Engineer: The target is a SUKH-3 domain-containing protein from Clostridium: MNEKSKEILKEAGWYEGRNIDIDDIVKFCEEGGYEVFPKAREFFKEFGDIIVKKDGYDYHIFNLKEVFAGRQYNGCLSKVIRKVIGEKVLLIGNIYGFMFDLYISESGKIYDDQAYLGENIYEAWDCILETLSTDEDRKRYLLWEEIGLKDAFWEAYNEVYYGDKLRERIINLQQEGLSNKDIAKAINMREEFVVKLATKNK

The starting binder is a nanobody: EVQLVESGGGVVQPGGSLRLSCVASRIDIEFRRFAWYRQTPGNQRDWLATIREGDSTYYADSVKGRFTVSRDNAKNTVYLQMNSLRPEDTALYYCRDGLDGYWGQGTLVTVSS

Predicted structure:
């Protein structure tokens, strides 16, 4: 990570060689049903509990109890992103004023809800903290669409969150007389996905 | 294609209230997240409020206690209730789907005596 990102993190309580006790963080994640795999443990030891302020407000939050505000740990899009990239991910923080969650994969790659941010947290910090030039940021912060994963993401998202409810909606539209092609247009999905959901578990 | 249409903007006196609506099409809003932003000319869009999956809500300090984000899944609509409006709340207001990054065209709120 570049020197400007290091200065921002130092103001937020980071220092070179930081290694905090993570037992409470791990317990919180595990109580929510989520394993804290080695790359996530390394992240929390160095960056756990950090809060980066912008204009007096908590803008990037890596204190998980503050992210959840007394609620149980929840993996949010972890199951969706796992389906897209083929490896487990763990929610490690919140960025940009609660707009996006931040995730680390088992291999150490970094994602938010809509994008890939880097091969490791050190690359991702420069994107998160906006310390790159516009041209460099565009090469590093890559939306699902830009890496050819938009359809995979939305299919996984709908499968995890809409599952049986989306299938029921498709069946109801079929009963109303719509073709699967018309249903696909109405719900903004590929026809093949509509057919897949309509026939699942029959 | 996802479409978000904001409405409910207008001219109001200081201390007044407005309710903004964001009607979504081609998506079901129930399991998605949405945020409201505002923008004055020559400035970046400011985040105001977010409603997450499961209806958890979050607010910028500048609007906390005055603004409330909510949704009505049956109407496929996200709301921003704005109370105790001030002249500095004058802006173009946008809703955004947090997963696709789509923006509406915005609705203008003017707070003036």
């Amino acid at each position: 990570m570049n020197e400007k990102s290091k200065e921002i993190l130092k103001e937020a309580g980071w220092y070179e060689g930081r290694n905090i006790d993570i037992d409470d963080i791990v317990k919180f994640c595990e109580e929510g049903g989520y394993e804290v795999f080695p790359k996530a443990r390394e992240f929390f030891k160095e960056f756990g509990d950090i809060i980066v302020k912008k204009d007096g407000y908590d803008y990037h939050i890596f204190n998980l109890k503050e992210v959840f505000a007394g609620r149980q740990y929840n993996g949010c899009l972890s199951k969706v992103i796992r389906k897209v990239i083929g490896e487990k991910v763990l929610l490690i923080g919140n960025i940009y004023g609660f707009m996006f969650d931040l995730y680390i994969s088992e291999s150490g790659k970094i994602y938010d809800d809509q994008a890939y941010l880097g091969e490791n947290i050190y690359e991702a910090w420069d994107c998160i903290l906006e310390t790159l030039s516009t041209d460099e940021d565009r090469k590093r912060y890559l939306l699902w669409e830009e890496i050819g994963l938009k359809d995979a993401f939305w299919e996984a998202y709908n499968e995890v969150y809409y599952g049986d409810k989306l299938r029921e909606r498709i069946i109801n539209l079929q009963q109303e007389g719509l073709s699967n092609k018309d249903i696909a247009k109405a719900i903004n999905m590929r026809e093949e996905f509509v057919v897949k959901l309509a026939t699942k578990n029959k | 294609e996802v479409q978000l249409v904001e409405s409910g903007g207008g001219v109001v006196q200081p201390g007044g209230s407005l309710r903004l609506s964001c009607v979504a099409s081609r998506i079901d809003i129930e399991f998605r997240r949405f945020a409201w932003y505002r923008q004055t000319p020559g400035n970046q869009r400011d985040w105001l409020a977010t409603i997450r999956e499961g209806d958890s809500t979050y607010y910028a300090d500048s609007v906390k206690g005055r603004f409330t984000v909510s949704r009505d899944n049956a109407k496929n609509t996200v709301y921003l209730q704005m109370n105790s409006l001030r002249p500095e709340d004058t802006a173009l207001y946008y809703c955004r789907d947090g997963l696709d990054g789509y923006w509406g065209q915005g609705t203008l709120v003017t707070v003036s005596s």

Where does it sit?

Analyst: All structures and outcomes here are computed predictions, with no experimental check. Numbering is sequential along each chain, not an antibody scheme.

In CDR1, D28 and R33 form salt bridges with target R169 and D113, F31 meets target Y157 and Y162, and A35 touches target M99. Framework W47 and CDR2's Y58 lie against target F98, while R52 pairs with target D101. In CDR3, L99 rests on target W154.

Engineer: What does E30R+D100E do to the nanobody?

Analyst: E30 grazes target Y162, and D100 has no stable partner. The mutant is predicted to bind much more tightly and becomes the baseline. R30 still only grazes that tyrosine, but E100 lies against target W154 and forms a salt bridge with target R190. The pose shifts, bringing V2, R26 and I27 to target R190, K185 and N188 respectively, while D28 loses its salt bridge. Glutamate's extra reach is a plausible cause, though neither mutation is isolated.

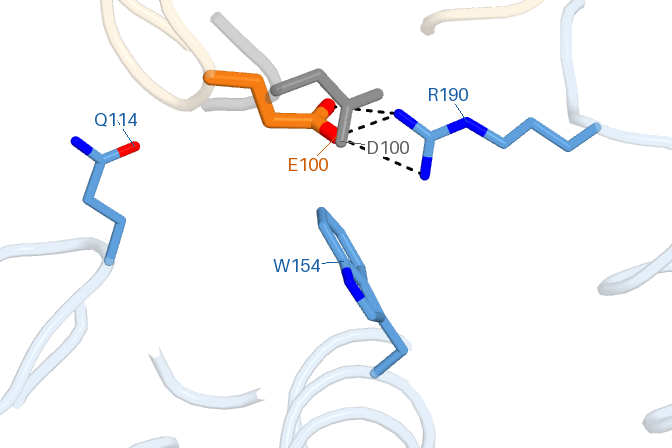
D100E near target Q114, W154 and R190, with the old side chain gray, the new one orange and target residues blue. In every panel, a dashed line is a polar contact in that particular model; the text follows the consensus of the predictions, so the two can differ.

Engineer: How about I27H+F31Y?

Analyst: I27 shares a backbone hydrogen bond with target N188, and F31 nestles against target Y161 and Y162. The pair is predicted to be strongly deleterious. Y31 keeps both neighbours and gains a backbone hydrogen bond to target Y157, but the pose shifts and positions 27 and 28 lose their backbone bonds to target N188. That lost pairing may be the main cost.

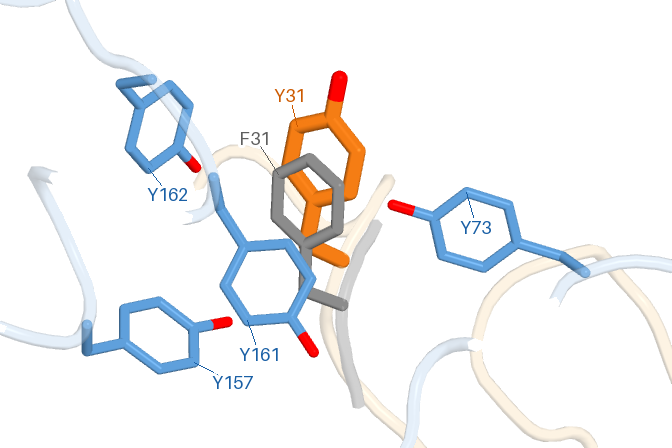
F31Y beside target Y157, Y161 and Y162.

Engineer: And T50L+D97Y+G98F?

Analyst: T50 contacts target F98, while D97 and G98 brush target M99. Binding is predicted to be much weaker, and the nanobody cannot be placed reliably. Three larger side chains together may crowd this surface, but none can be blamed individually.

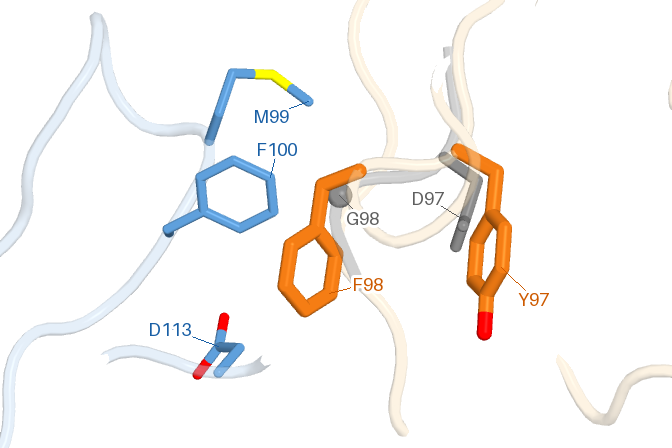
G98F+D97Y overlaid on the baseline pose, near target M99, F100 and D113.

Engineer: What happens with R30A+R96Y?

Analyst: R30 skims target Y162, and R96 leans on target M99. This mutant is predicted to bind far more weakly, with no dependable pose. A rigid ring may fit against the methionine less well than arginine's flexible chain.

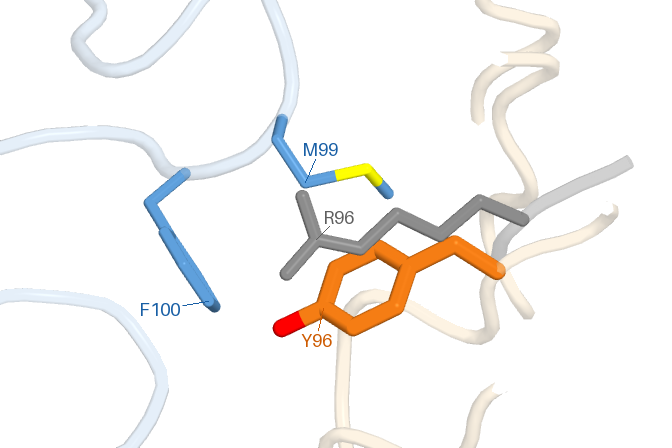
R96Y beside target M99 and F100.

Engineer: What about D28E+F31D+S56G?

Analyst: D28 hydrogen-bonds to target Y162 and N188, F31 lies against target Y161 and Y162, and S56 bonds to the backbone of target F68. The combination is predicted to be highly deleterious, leaving the placement uncertain. Putting a charged aspartate against aromatic rings is one likely cost, since it must shed water to sit there.

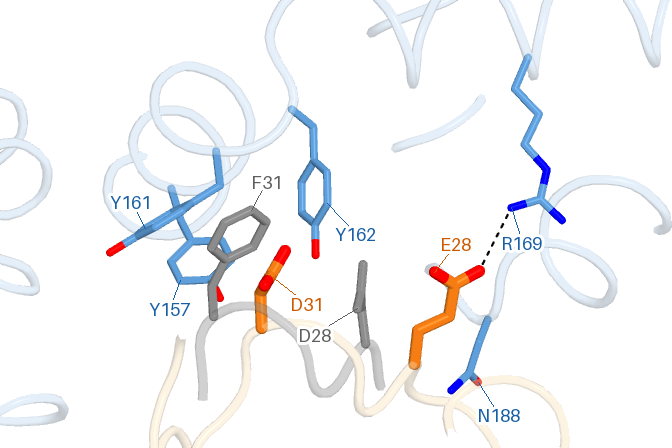
F31D+D28E with target Y157, Y161, Y162 and N188.

Engineer: How does R30G+R32N fare?

Analyst: R30 has its light contact with target Y162, and R32 sits near the like-charged target R190. The mutant is predicted to bind more weakly. N32 just reaches target Y157, and backbone bonding to target N188 rearranges, with D28 dropping out and A24 and R26 joining. Removing an apparent repulsion is not enough, perhaps because glycine also loosens the loop.

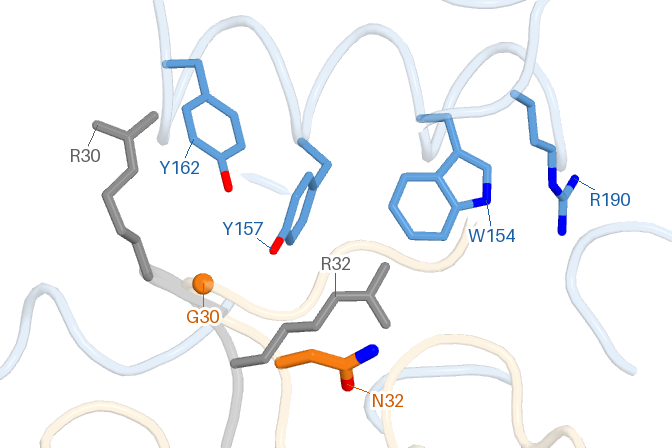
R32N+R30G with target W154, Y157, Y162 and R190.

Engineer: And R33N+R96F+Y102E?

Analyst: R33 forms salt bridges with target D101 and D113 and bonds to the backbone of target M99. R96 touches that methionine, and Y102 hydrogen-bonds to target R190. Predicted binding is much weaker. F96 keeps the methionine contact, but N33 hardly reaches the aspartates and E102 has no lasting partner. Losing the salt bridges probably matters, although V2, R26 and I27 also lose contacts.

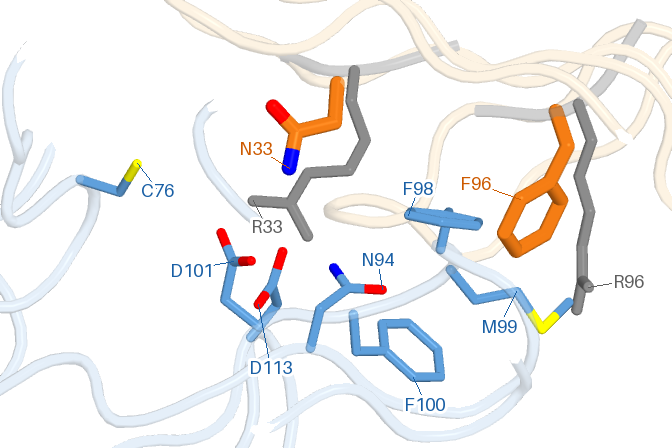
R33N+R96F with target M99, F100, D101 and D113.

Engineer: What does I27L+D28N+Y58G give?

Analyst: I27 and D28 pair with the backbone of target N188, while Y58 covers target V67, A69 and F98. These mutations are predicted to be strongly deleterious, and no clear binding arrangement emerges. Glycine has no side chain to replace the tyrosine's packing, which may contribute.

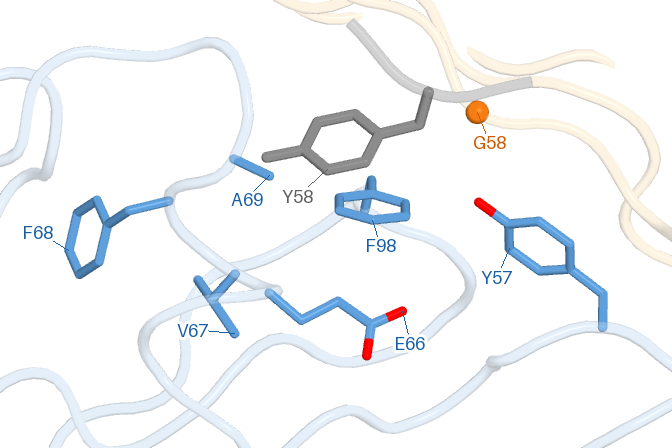
Y58G near target V67, A69 and F98.

Engineer: How about D28E+F31M?

Analyst: D28 holds target Y162 and N188, and F31 meets target Y161 and Y162. The mutant is predicted to bind much more weakly, with its position unresolved. Charge and hydrophobicity are preserved, so the aspartate's length or the ring's shape may be what counts.

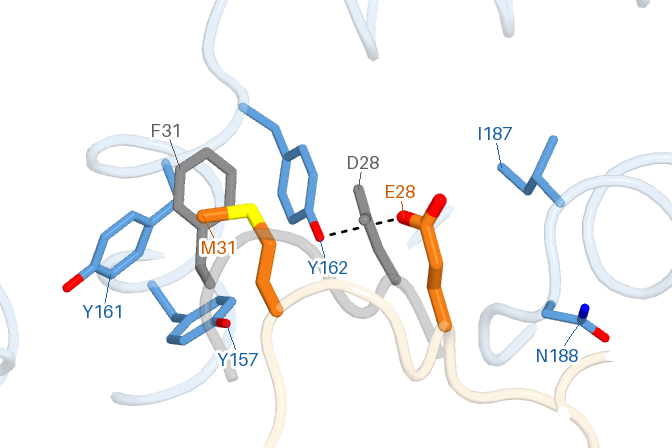
F31M+D28E beside target Y161, Y162 and N188.

Engineer: And R33A+R52E?

Analyst: Both arginines pair with target D101, and R33 also pairs with target D113. The predicted effect is severely deleterious, with no trustworthy pose. This acidic patch probably needs a positive partner, and the mutant removes both while adding a negative charge.

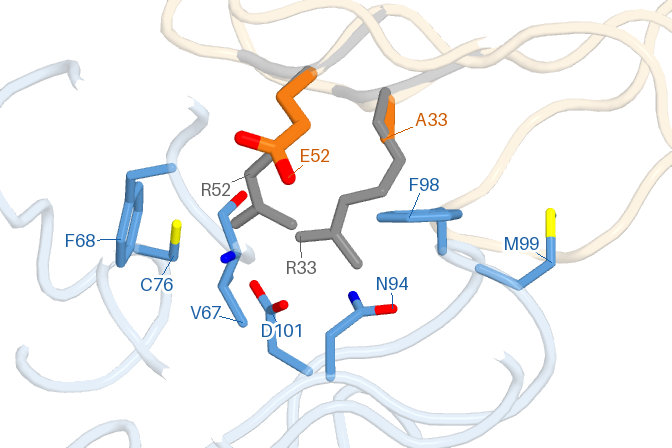
R33A+R52E overlaid on the baseline pose, near target F98, M99 and D101.

Engineer: What comes of R30K+L99R?

Analyst: R30 grazes target Y162, while L99 tucks against target W154 and Y157. Binding is expected to be far weaker, and the geometry is uncertain. A long, charged side chain may suit this aromatic surface less well than leucine does.

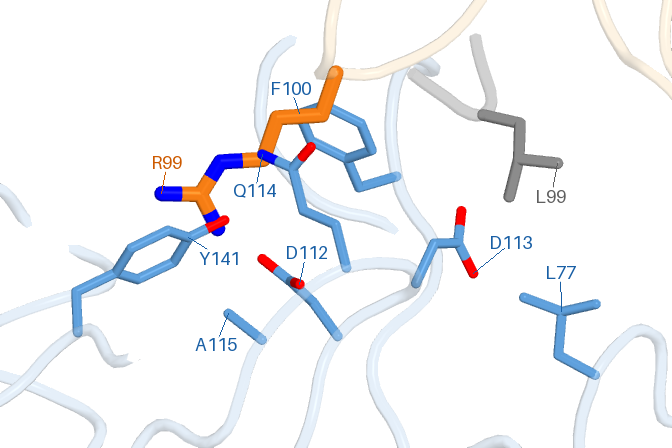
L99R overlaid on the baseline pose, near target L77, F100, D113 and Q114.

Engineer: What about F31I+R32L+R33S?

Analyst: F31 contacts target Y161 and Y162, R32 lies near target R190, and R33 bridges target D101 and D113. The mutant is predicted to bind much more weakly and finds no convincing placement. Losing both the aromatic ring and the salt bridges could explain that.

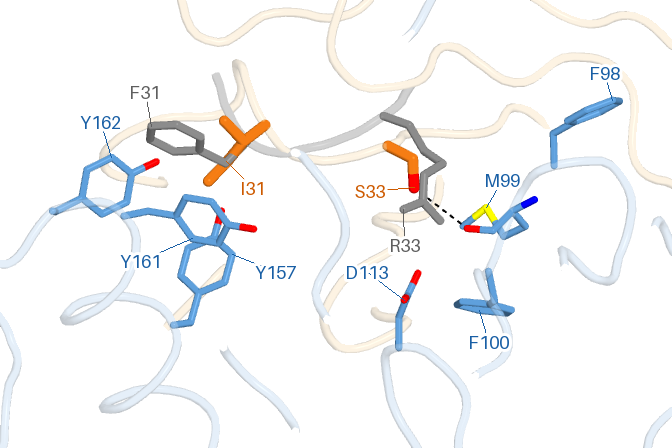
R33S+F31I with target M99, D113, Y161 and Y162.

Engineer: And S56F+L99V+E100D?

Analyst: S56 bonds to the backbone of target F68. L99 and E100 both touch target W154, and E100 pairs with target R190. The set is predicted to be strongly deleterious, without a reliable pose. The shorter CDR3 side chains may fail to reach their partners, though the bulk at 56 could also interfere.

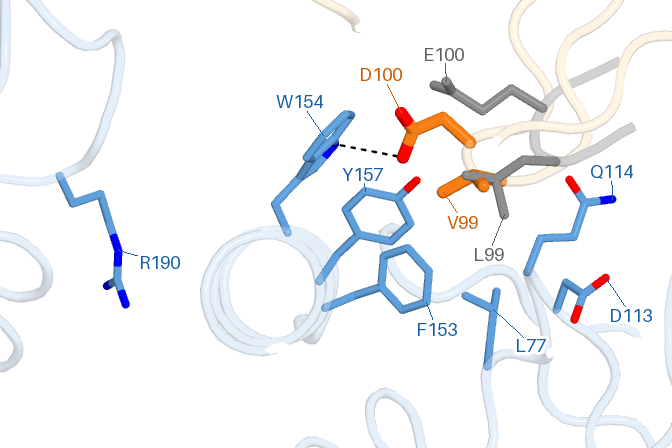
L99V+E100D with target F153, W154, Y157 and R190.

Engineer: How does R30K+T50N+Y102F do?

Analyst: R30 brushes target Y162, T50 rests on target F98, and Y102 bonds to target R190. Much weaker binding is predicted, with the interface undefined. Phenylalanine lacks tyrosine's hydroxyl, and asparagine is a more polar neighbour for a ring, so either might contribute.

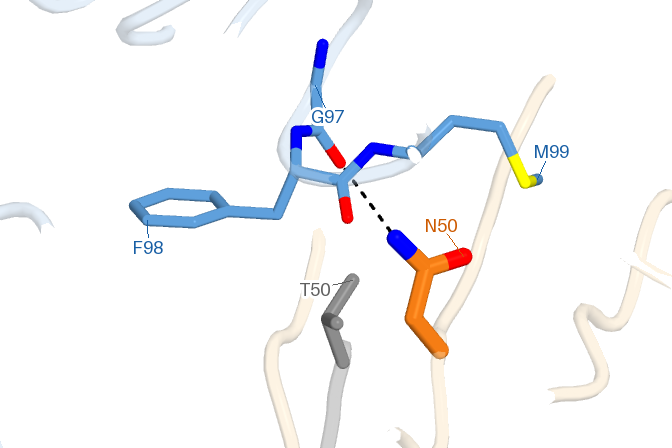
T50N beside target G97, F98 and M99.

Engineer: What of R30S+F31I+D97M?

Analyst: R30 and D97 lightly touch target Y162 and M99 respectively, while F31 lies against the target's tyrosine pair. This combination is predicted to be highly deleterious, and its pose is doubtful. Every mutant replacing F31 fares poorly, suggesting that the phenyl ring fits well, although it never changes alone.

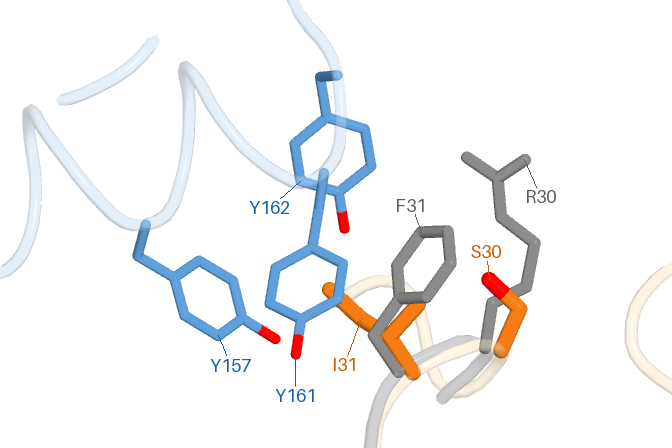
F31I+R30S overlaid on the baseline pose, near target Y157, Y161 and Y162.

Engineer: And R30K+Y102G?

Analyst: R30 skims target Y162, and Y102 hydrogen-bonds to target R190. The mutant is predicted to bind more weakly. Neither new residue holds a steady contact, and R26 leaves target K185, though R32 gains target W154. The lost hydrogen bond may contribute. All mutants replacing R30 fall behind, but each carries other mutations, and its faint contact offers no explanation.

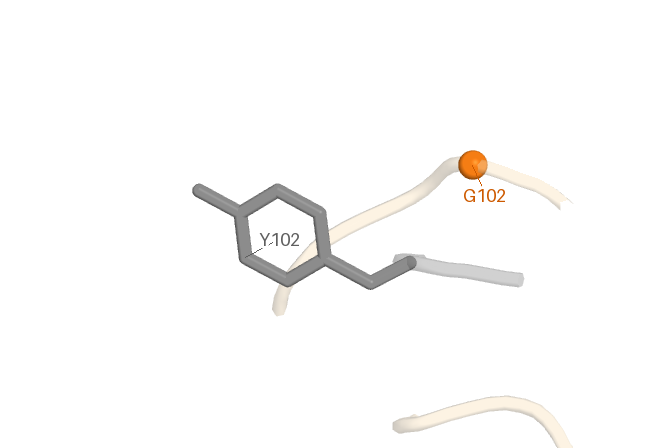
Y102G with the baseline binder overlaid on the mutant's pose, and no target residue near enough to draw.

Engineer: What does R52I+Y58R+G98F do?

Analyst: R52 pairs with target D101, Y58 covers target V67, A69 and F98, and G98 grazes target M99, F100 and D113. The mutant is predicted to bind more tightly and becomes the baseline. I52 lies against target R71 and F98. R58 keeps contact with target F98 and bonds to the backbone of target A69, while the binder's new F98 rests on target M99.

The added nonpolar packing may outweigh the lost salt bridge and lost framework contacts, especially as R33 still pairs with target D101. G98F also appears in the deleterious T50L+D97Y+G98F, so the accompanying mutations matter and it cannot take sole credit.

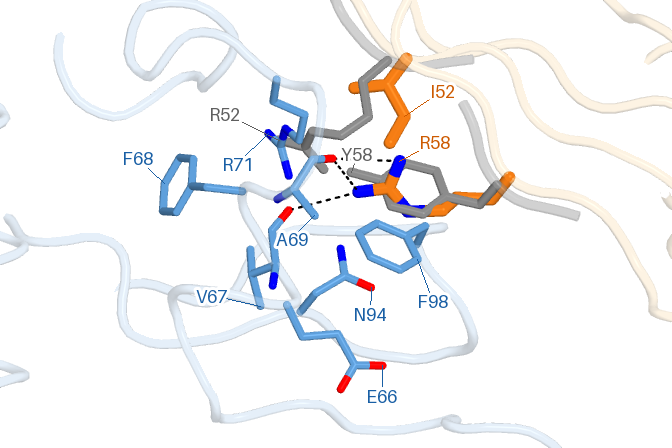
Y58R+R52I with target V67, A69, R71 and F98.

Engineer: Which design is best overall?

Analyst: The one carrying E30R+R52I+Y58R+G98F+D100E, which is predicted to bind much more tightly than the start and has a confidently modelled interface: EVQLVESGGGVVQPGGSLRLSCVASRIDIRFRRFAWYRQTPGNQRDWLATIIEGDSTRYADSVKGRFTVSRDNAKNTVYLQMNSLRPEDTALYYCRDFLEGYWGQGTLVTVSS

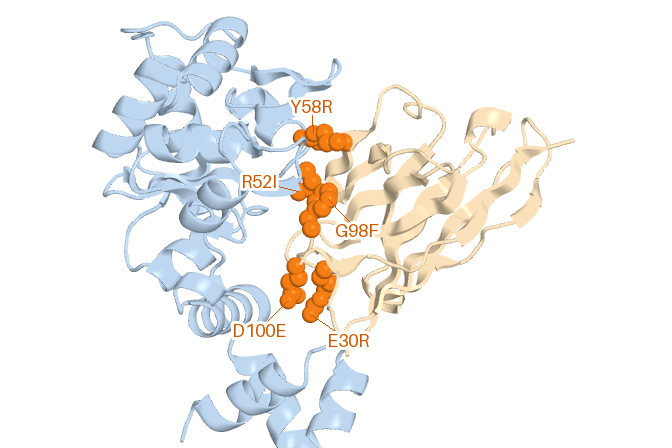
The whole final complex, with the target pale blue, the binder pale orange and side chains that differ from the start as orange spheres.

Engineer: What does this target want from a binder?

Analyst: The mutations come in groups, so preferences at single positions are inferences. In CDR1, the predictions favor aspartate at 28, bonding to target Y162 with its backbone paired to target N188. They also favor phenylalanine at 31 against target Y161 and Y162, and arginine at 33 for target D101 and D113.

Around target F98 and M99, they favor hydrophobic side chains at binder positions 52 and 98, with a large residue at 58 that can both pack and hydrogen-bond. In CDR3, leucine at 99 suits target F153, W154 and Y157, and glutamate at 100 reaches target R190.

The predictions disfavor combinations that replace binder F31, leave the acidic patch without a positive partner, shorten 99 and 100, put a charge at 99, remove the tyrosine at 102, or enlarge 50, 97 and 98 together.